Target, an NADH:ubiquinone oxidoreductase 30 kDa subunit domain-containing protein from the TACK group of archaea: MGREEEVVEAVRGALGPKLLEGSIAKPGRVVLRVERGAHREAIKALRGRFGELHLFSIVGADLGDRLELTYNLWLYGPRLHVMLKVGIPIEKPEVETITDIVPGSTLYEREVYEMLGVVFKGHPNLRRLFLPEDWPEGVYPLRKGAKLEGVA

Starting design, an 89-residue minibinder: GAEFLEDQTIRYIVVIKKKFGLSKDLVKEFVKEVKESGAKKVKSLADVASEEFEKLVKNSKASEKDKEKMRGMFFRFFGQQAFVLAMDE

Computed backbone of the complex, before any changes:
């Protein structure tokens, strides 16, 4: 069993049916799609099994039918990139924070919040980060259908 | 794919425009060139966006400090978006 497959199977063992999809995109890169909330369990399982990890970005996208977050993790031990994906409903765009287990996520979560309107429940100080002070409330620039002509 | 990255890039430049007070004409030129970057150009979307953003910065009346802030914001955003989208293809 290769190192990529070992990562997928470790998360499958920890999450069971909460792991919705696990695949090897290419050598050195694993994609995991999990139930909302189970991303916290996945991160803990990866750290417990493979040692220290580094979160180097959280990227959000509006896919039309849902929002999707990608937590980009580097696993130092096996030297692998893990893309941990979580789907979030458009109508109630909430997800649990990971700031309590990965403190370096604090500013990444604020950025996703302001750009896409995702509420990270439990974040210690969830507020806008890069948007100008006079940017209108409720306008999330990276949402599909955001009307930006009158903002600038 | 490439259409999604283009849309996200065009949306993000509006944030930069408002934050740094960039002229409407500079932003219109950037958007025009990014939209025209498809199959009709030899260069990739990433190359066009990077080159046109640097032209926008150079032609702006922003201070050198603000120019560096614009570069930091844009290239961090664009690098992350292109990285994730390239992996999904």
């Amino acid at each position: 069993m290769g190192r990529e497959e070992e990562v997928v199977e470790a998360v499958r063992g920890a999450l069971g049916p909460k792991l919705l999809e696990g695949s090897i995109a290419k050598p050195g890169r694993v994609v995991l799609r999990v139930e909302r909330g189970a991303h916290r369990e996945a991160i803990k399982a990866l750290r417990g099994r493979f040692g220290e990890l580094h979160l180097f970005s959280i990227v959000g996208a509006d896919l039309g039918d849902r929002l999707e977050l990608t937590y980009n993790l580097w696993l130092y031990g096996p030297r692998l990139h893990v893309m941990l994906k979580v789907g979030i409903p458009i109508e109630k765009p909430e997800v649990e924070t990971i700031t309590d287990i990965v403190p370096g996520s604090t500013l990444y979560e604020r950025e996703v919040y302001e750009m896409l309107g995702v509420v990270f429940k439990g974040h210690p100080n969830l507020r806008r980060l890069f948007l100008p002070e006079d940017w209108p409330e409720g306008v999330y620039p990276l949402r599909k259908g955001a009307k930006l002509e009158g903002v600038a | 794919g490439a259409e999604f990255l283009e849309d996200q890039t065009i949306r993000y430049i509006v944030v930069i425009k408002k934050k740094f007070g960039l002229s409407k004409d500079l932003v219109k030129e950037f958007v025009k060139e990014v939209k025209e970057s498809g199959a009709k150009k030899v260069k990739s979307l990433a190359d066009v966006a990077s080159e046109e953003f640097e032209k926008l910065v150079k032609n702006s009346k922003a201070s050198e400090k603000d120019k560096e802030k614009m570069r930091g914001m844009f290239f961090r955003f664009f690098g992350q978006q292109a990285f994730v989208l390239a992996m999904d293809e």

The site has two parts. Binder helix 1 lies along target loops that include F130 to W135 and P141 to A152, while helix 4 rests on target strands carrying F56, V59 and M83. Nothing here has been made or assayed, so every structure and every effect on binding is a prediction. Each variant applies swaps to the baseline, the best binder so far.

## Variant 1: R11Y, V14I, K19W

Binder R11 lies against target P141, L142 and L148 and hydrogen-bonds to the backbone of R143 and A146. Binder V14 also touches L148, and K19 meets target F130 and P132, bonding to the F130 backbone.

The variant ranks far lower, and no reliable complex emerges. Aromatic rings probably cannot reproduce the backbone bonds of these flexible basic side chains, though the swaps cannot be judged separately.

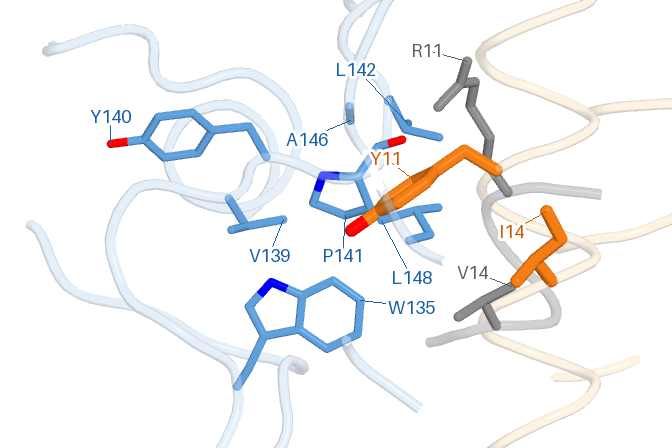
R11Y and V14I laid onto the baseline pose near target P141, L142 and L148, with old side chains gray, new ones orange and target residues blue. In every panel, a dashed line is a polar contact in that particular model; only those that persist from model to model count as bonds in the text.

## Variant 2: F4L, F77L, Q81H

Binder F4 rests on target A61 and K144, F77 covers target L142, and Q81 grazes target V59, G60 and L142.

Together the swaps bring a predicted loss. Binder H81 gains contact with target V59 and a bond to the G60 backbone, but both leucines only brush the target. Binder L77 no longer reaches L142, and losing that hydrophobic cover may be the main cost.

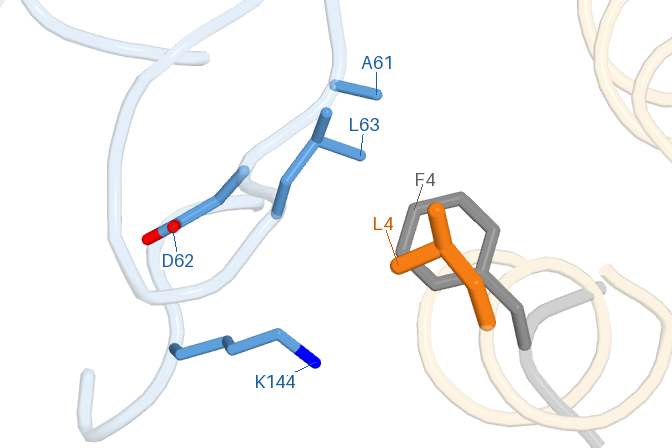
F4L beside target A61, D62, L63 and K144.

## Variant 3: R11W, V15P, R76Y

These swaps replace the backbone-bonding R11, the V15 nestled among target L131, W135 and P141, and the R76 that pairs with target E111.

The design underperforms badly in silico, with no dependable pose. Proline lacks the amide hydrogen that a helix needs, so it may distort helix 1 while the arginines' polar contacts are also removed.

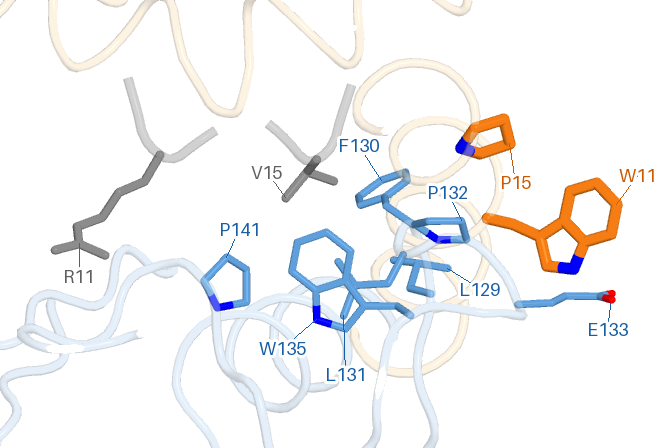
R11W and V15P laid onto the baseline pose near target L131, W135 and P141.

## Variant 4: F4L, E6M, K18F

Binder F4 touches target A61 and K144, and E6 has no stable partner. Binder K18 runs along target P132, W135 and V151, forming a salt bridge with D134 and a bond to the V151 backbone.

A large predicted loss follows, and the binder cannot be placed with confidence. K18F is a plausible cause, since phenylalanine offers nonpolar surface but neither charge nor a hydrogen-bond donor.

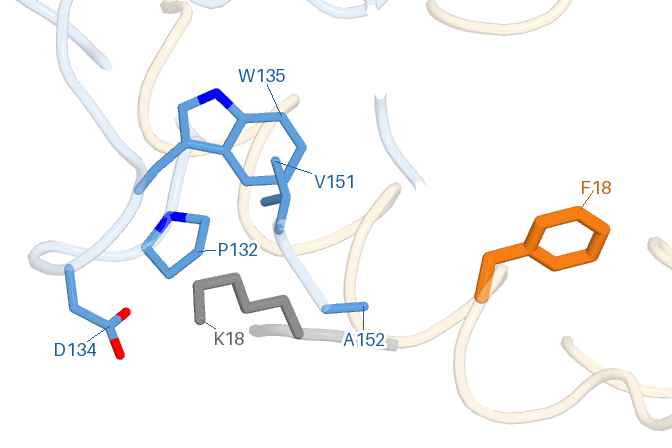
K18F laid onto the baseline pose among target P132, D134, W135 and V151.

## Variant 5: F77E, V84N

Both original residues make hydrophobic contacts from helix 4, F77 with target L142 and V84 with target V59 and M83.

This pair ranks much worse and leaves the pose uncertain. A carboxylate beside a leucine is probably costly, and asparagine lacks the methyl groups that valine presents to the strands.

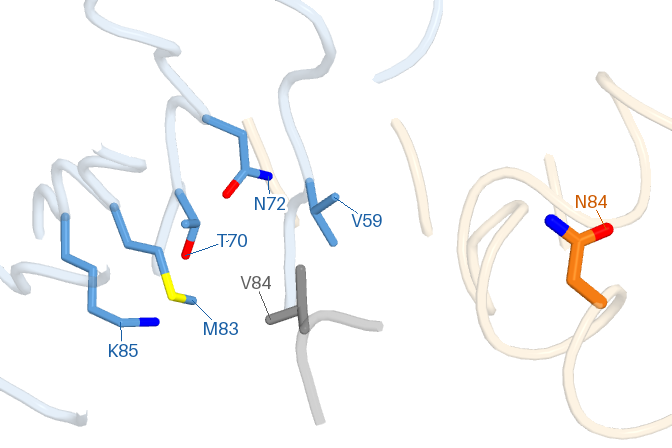
V84N laid onto the baseline pose near target V59, T70, N72 and M83.

## Variant 6: K19M, F77H

Binder K19 bonds to the backbone of target F130 while lying against F130 and P132. Binder F77 covers target L142.

The predicted loss is large. Methionine keeps the packing but cannot donate the hydrogen bond, and histidine leaves L142, merely grazing target E111. Binder K18 also packs less against target D134. The lost bond and lost hydrophobic cover may both matter.

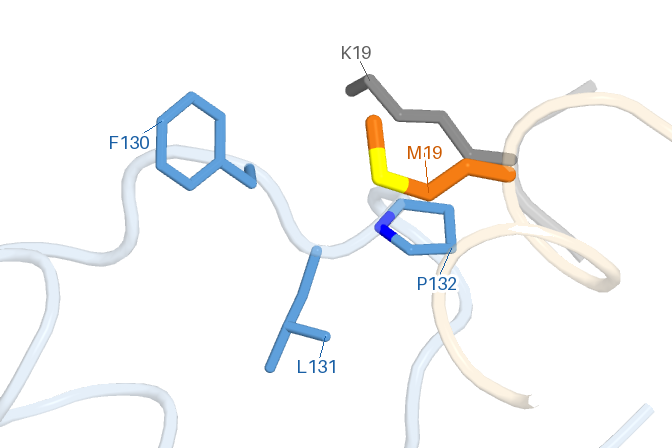
K19M beside target F130, L131 and P132.

## Variant 7: L45M, V84T

Binder L45, in helix 3, makes no lasting contact with the target, while V84 sits on target V59 and M83.

The variant outperforms the baseline in silico and replaces it. Binder T84 keeps V59, trades M83 for T70 and hydrogen-bonds to target N72, while M45 remains off the interface. Threonine likely suits this mixed surface because it adds a hydroxyl within valine's branched shape.

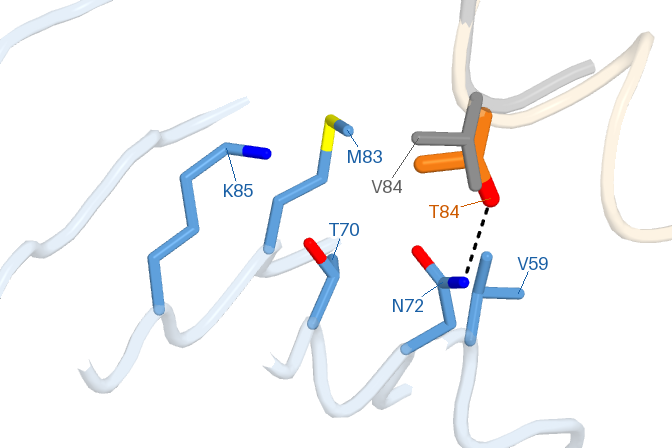
V84T among target V59, T70, N72 and M83.

## Variant 8: F4L, I16L, Q80K

In the new baseline, binder F4 touches target A61, Q80 touches target S57, and I16 has no regular partner.

These swaps give a predicted gain, and all are carried forward. Binder K80 lies across target S57 and V59, bonds to the I58 backbone and forms a salt bridge with E111. Its reach and charge are the likeliest explanation, since L4 only skims the target and L16 stays clear. Binder R11 adds a bond to the backbone of target P141, although K17 and K18 lose contacts with target A152 and V151, respectively.

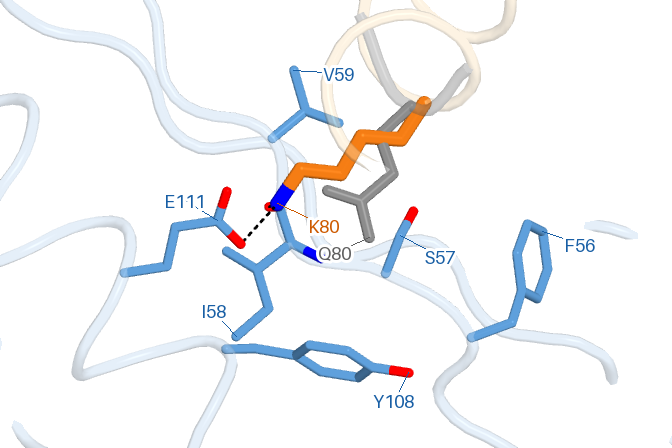
Q80K near target S57, I58, V59 and E111.

## Variant 9: I13V, V14Y, Q81H

Binder I13 has no steady partner, V14 touches target L148, and Q81 now bonds to the backbone of target G60.

Ranking higher, this variant becomes the baseline. Binder Y14 spans target L148 and E149, H81 exchanges the G60 bond for packing on V59, and V13 stays off the interface. Binder K17 and K18 regain target A152 and V151. Broader coverage of the target's tail may help, but no swap is isolated. F4L and Q81H are now both in the baseline, which points toward F77L as the liability in variant 2.

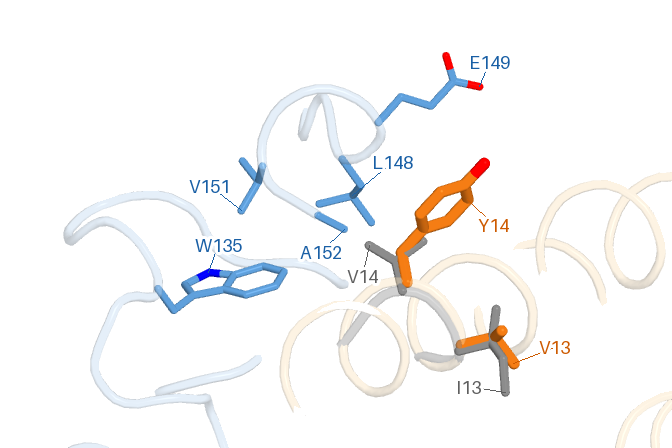
V14Y and I13V near target L148, E149, V151 and A152.

## Variant 10: V15R, K18R, K80G

Binder V15 fits among target L131, W135 and P141. K18 and K80 form salt bridges with target D134 and E111, respectively.

The result ranks far worse, without a credible pose. Arginine probably overfills the nonpolar space at position 15, and glycine removes the E111 pairing and may loosen helix 4. Whether K18R alone is tolerable remains unknown.

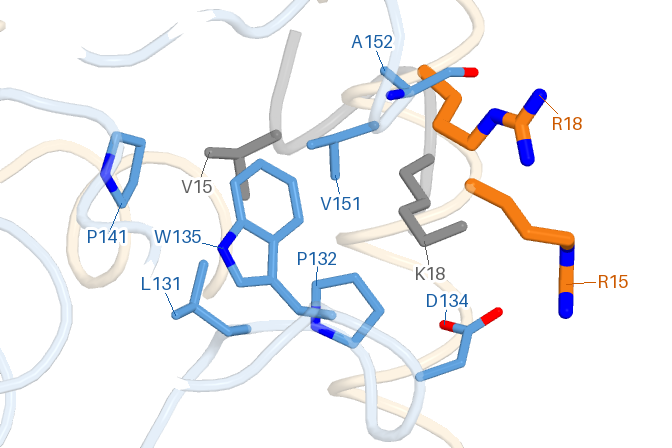
K18R and V15R laid onto the baseline pose near target L131, D134, W135 and P141.

## Variant 11: D7Y, R11Y, V15M

Binder D7 grazes target K144, and V15 sits by target W135. Between them, R11 now bonds to the backbone of target P141, R143, K144 and A146.

A steep predicted loss results. The binder adopts a different pose in which none of the new side chains holds a steady contact, suggesting that R11, V15 or both help position helix 1.

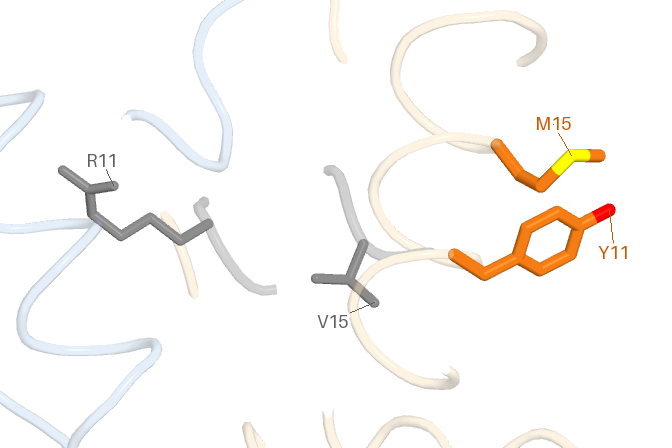
R11Y and V15M, with the old binder laid onto the new pose and no target residue near enough to draw.

## Variant 12: R11L, H81F

Binder R11 engages the target loop from P141 to L148, and H81 rests on target V59.

The variant ranks much lower, and its placement is unresolved. Leucine can mimic arginine's hydrocarbon stem but not its guanidinium tip, so nonpolar contact alone seems insufficient in this loop. The share due to H81F is unknown.

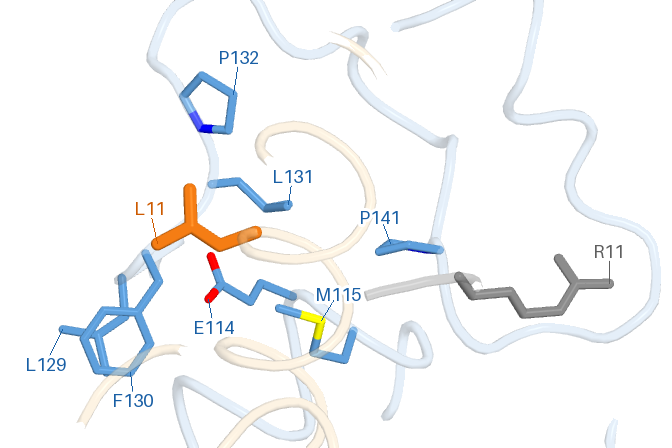
R11L laid onto the baseline pose near target M115, L131 and P141.

## Variant 13: R11Q, K18N, R76W

Binder R11 bonds to the target's loop backbone, K18 pairs with target D134, and R76 now leans on target F130.

In silico, the design underperforms by a wide margin and finds no trustworthy pose. The amides can donate hydrogen bonds but are shorter and uncharged, and probably miss the original partners. The tryptophan's effect cannot be separated from theirs.

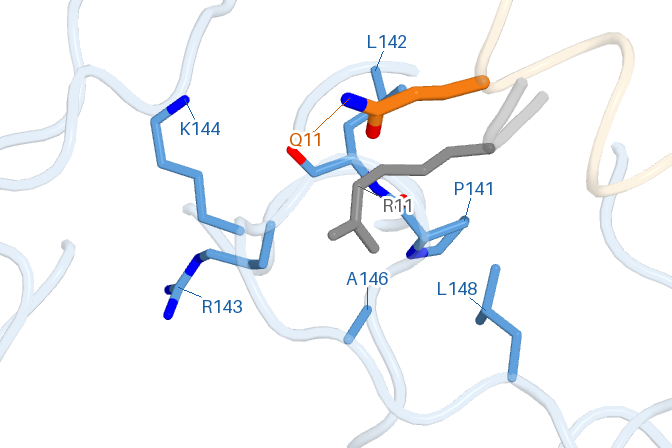
R11Q near target P141, R143, K144 and A146.

## Variant 14: R11Y, K17F, T84I

Besides the loop-binding R11, this variant alters K17, which bonds to the backbone of target A152, and T84, which bonds to target N72.

It suffers a large predicted loss, with no convincing complex. Each swap removes a hydrogen-bonding group and adds hydrophobic bulk, which may leave polar target atoms unsatisfied.

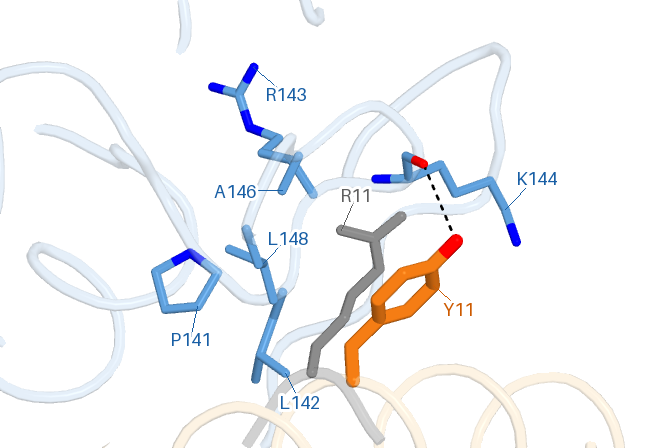
R11Y near target P141, L142, R143 and A146.

## Variant 15: L4M, K19R, R76E

Binder L4 skims target A61 to L63 and K144. Binder K19 bonds to the backbone of target F130 and touches P132, while R76 lies against F130.

The combination ranks far below the baseline. Binder M4 reaches target L63 and R19 preserves the lysine's contacts, but E76 loses touch with the target, and R11 lets go of target K144. Charge reversal at position 76, near the acidic target E111, is a plausible cause.

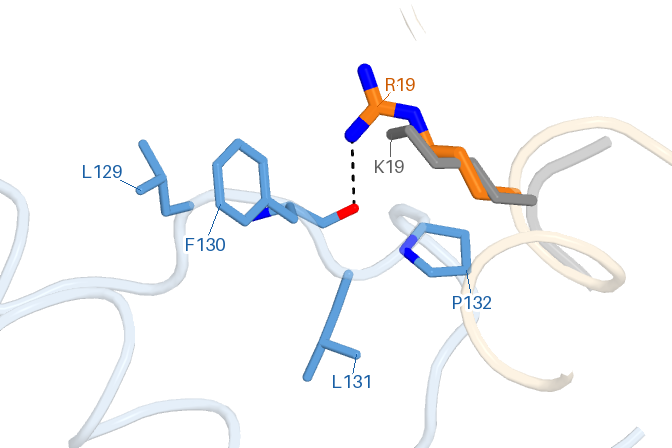
K19R beside target L129, F130, L131 and P132.

## Variant 16: Y14V, A62V, D88Q

Binder Y14 covers target L148 and E149, and A62 lies in a loop without steady target contact. Binder D88 pairs with target K85 but sits near the like charge of E68.

The ranking is essentially unchanged, and the baseline stays. Binder V14 keeps only L148, contacts from K17 and K18 to the target's tail thin out, and V62 remains uninvolved. Binder Q88 touches target M83 and hydrogen-bonds to K85, avoiding the repulsion. The effects may cancel, or each may be small.

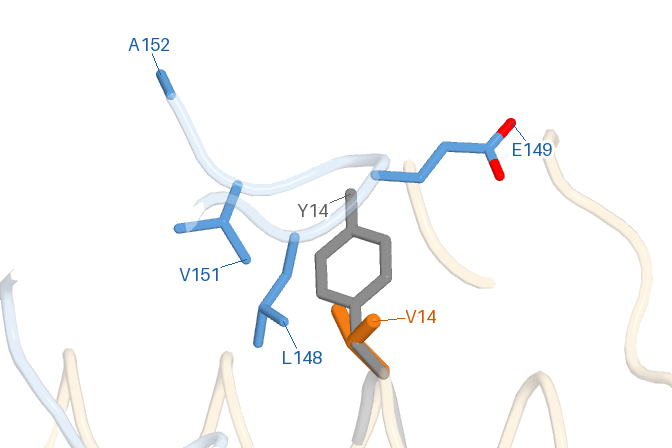
Y14V near target L148, E149, V151 and A152.

## Variant 17: R11Q, F83Q, T84W

Binder R11 holds the target's loop backbone. On helix 4, F83 lies against target F56 and H81, and T84 fits among target V59, T70 and N72.

The predicted loss is severe, and no pose is well supported. Both helices are probably disturbed, since the glutamines give up backbone bonds and aromatic packing while tryptophan crowds a small site.

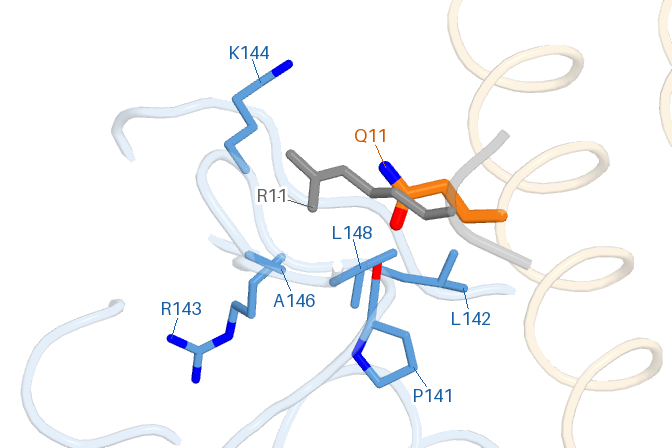
R11Q beside target P141, L142, R143 and L148.

## Variant 18: K18H, D66N, M87Q

Binder K18 pairs with target D134 and bonds to the V151 backbone. Binder M87 rests on target R29 and M83, and D66 has no lasting partner.

This variant ranks worse. Binder H18 keeps most of the lysine's contacts, but the salt bridge becomes a hydrogen bond, which may account for the loss. Binder Q87 retains its neighbors and adds a bond to target R29, while N66 stays off the interface.

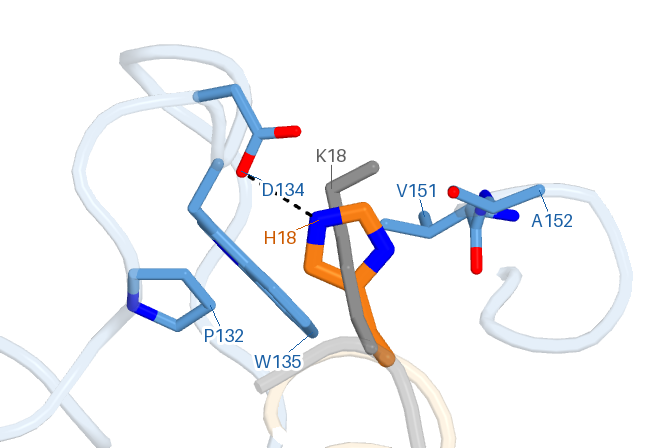
K18H among target P132, D134, W135 and V151.

## What the target wants

The best design is variant 9, which carries F4L, I13V, V14Y, I16L, L45M, Q80K, Q81H and V84T. It ranks far higher than the start and has a confidently predicted interface.

Final design: GAELLEDQTIRYVYVLKKKFGLSKDLVKEFVKEVKESGAKKVKSMADVASEEFEKLVKNSKASEKDKEKMRGMFFRFFGKHAFTLAMDE

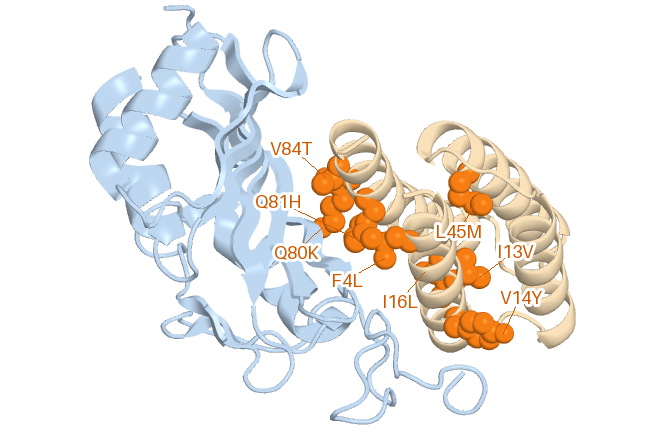
The final complex, with the target pale blue, the binder pale orange and side chains that differ from the start as orange spheres.

On binder helix 1, the predictions favor long, basic side chains that reach exposed target backbone: R11 for the loop from P141 to A146, K18 for V151 and the acidic D134, and K19 for F130. Among them, a compact hydrophobic V15 fits against target L131, W135 and P141. Position 14 covers target L148 with either valine or tyrosine.

On helix 4, they favor F77 over target L142, F83 against target F56, a lysine at 80 reaching target E111, and a small, branched threonine at 84 bonding to target N72. Binder R76, H81 and M87 complete this face, while positions 4 and 88 appear more tolerant.

Above all, the predictions argue against replacing R11, since every variant that does so ranks far lower. They also disfavor neutralizing K18, replacing F77, adding bulk at 15 or 84, and introducing proline into helix 1 or an acid at 76. Because the swaps always come in groups, each preference remains an inference.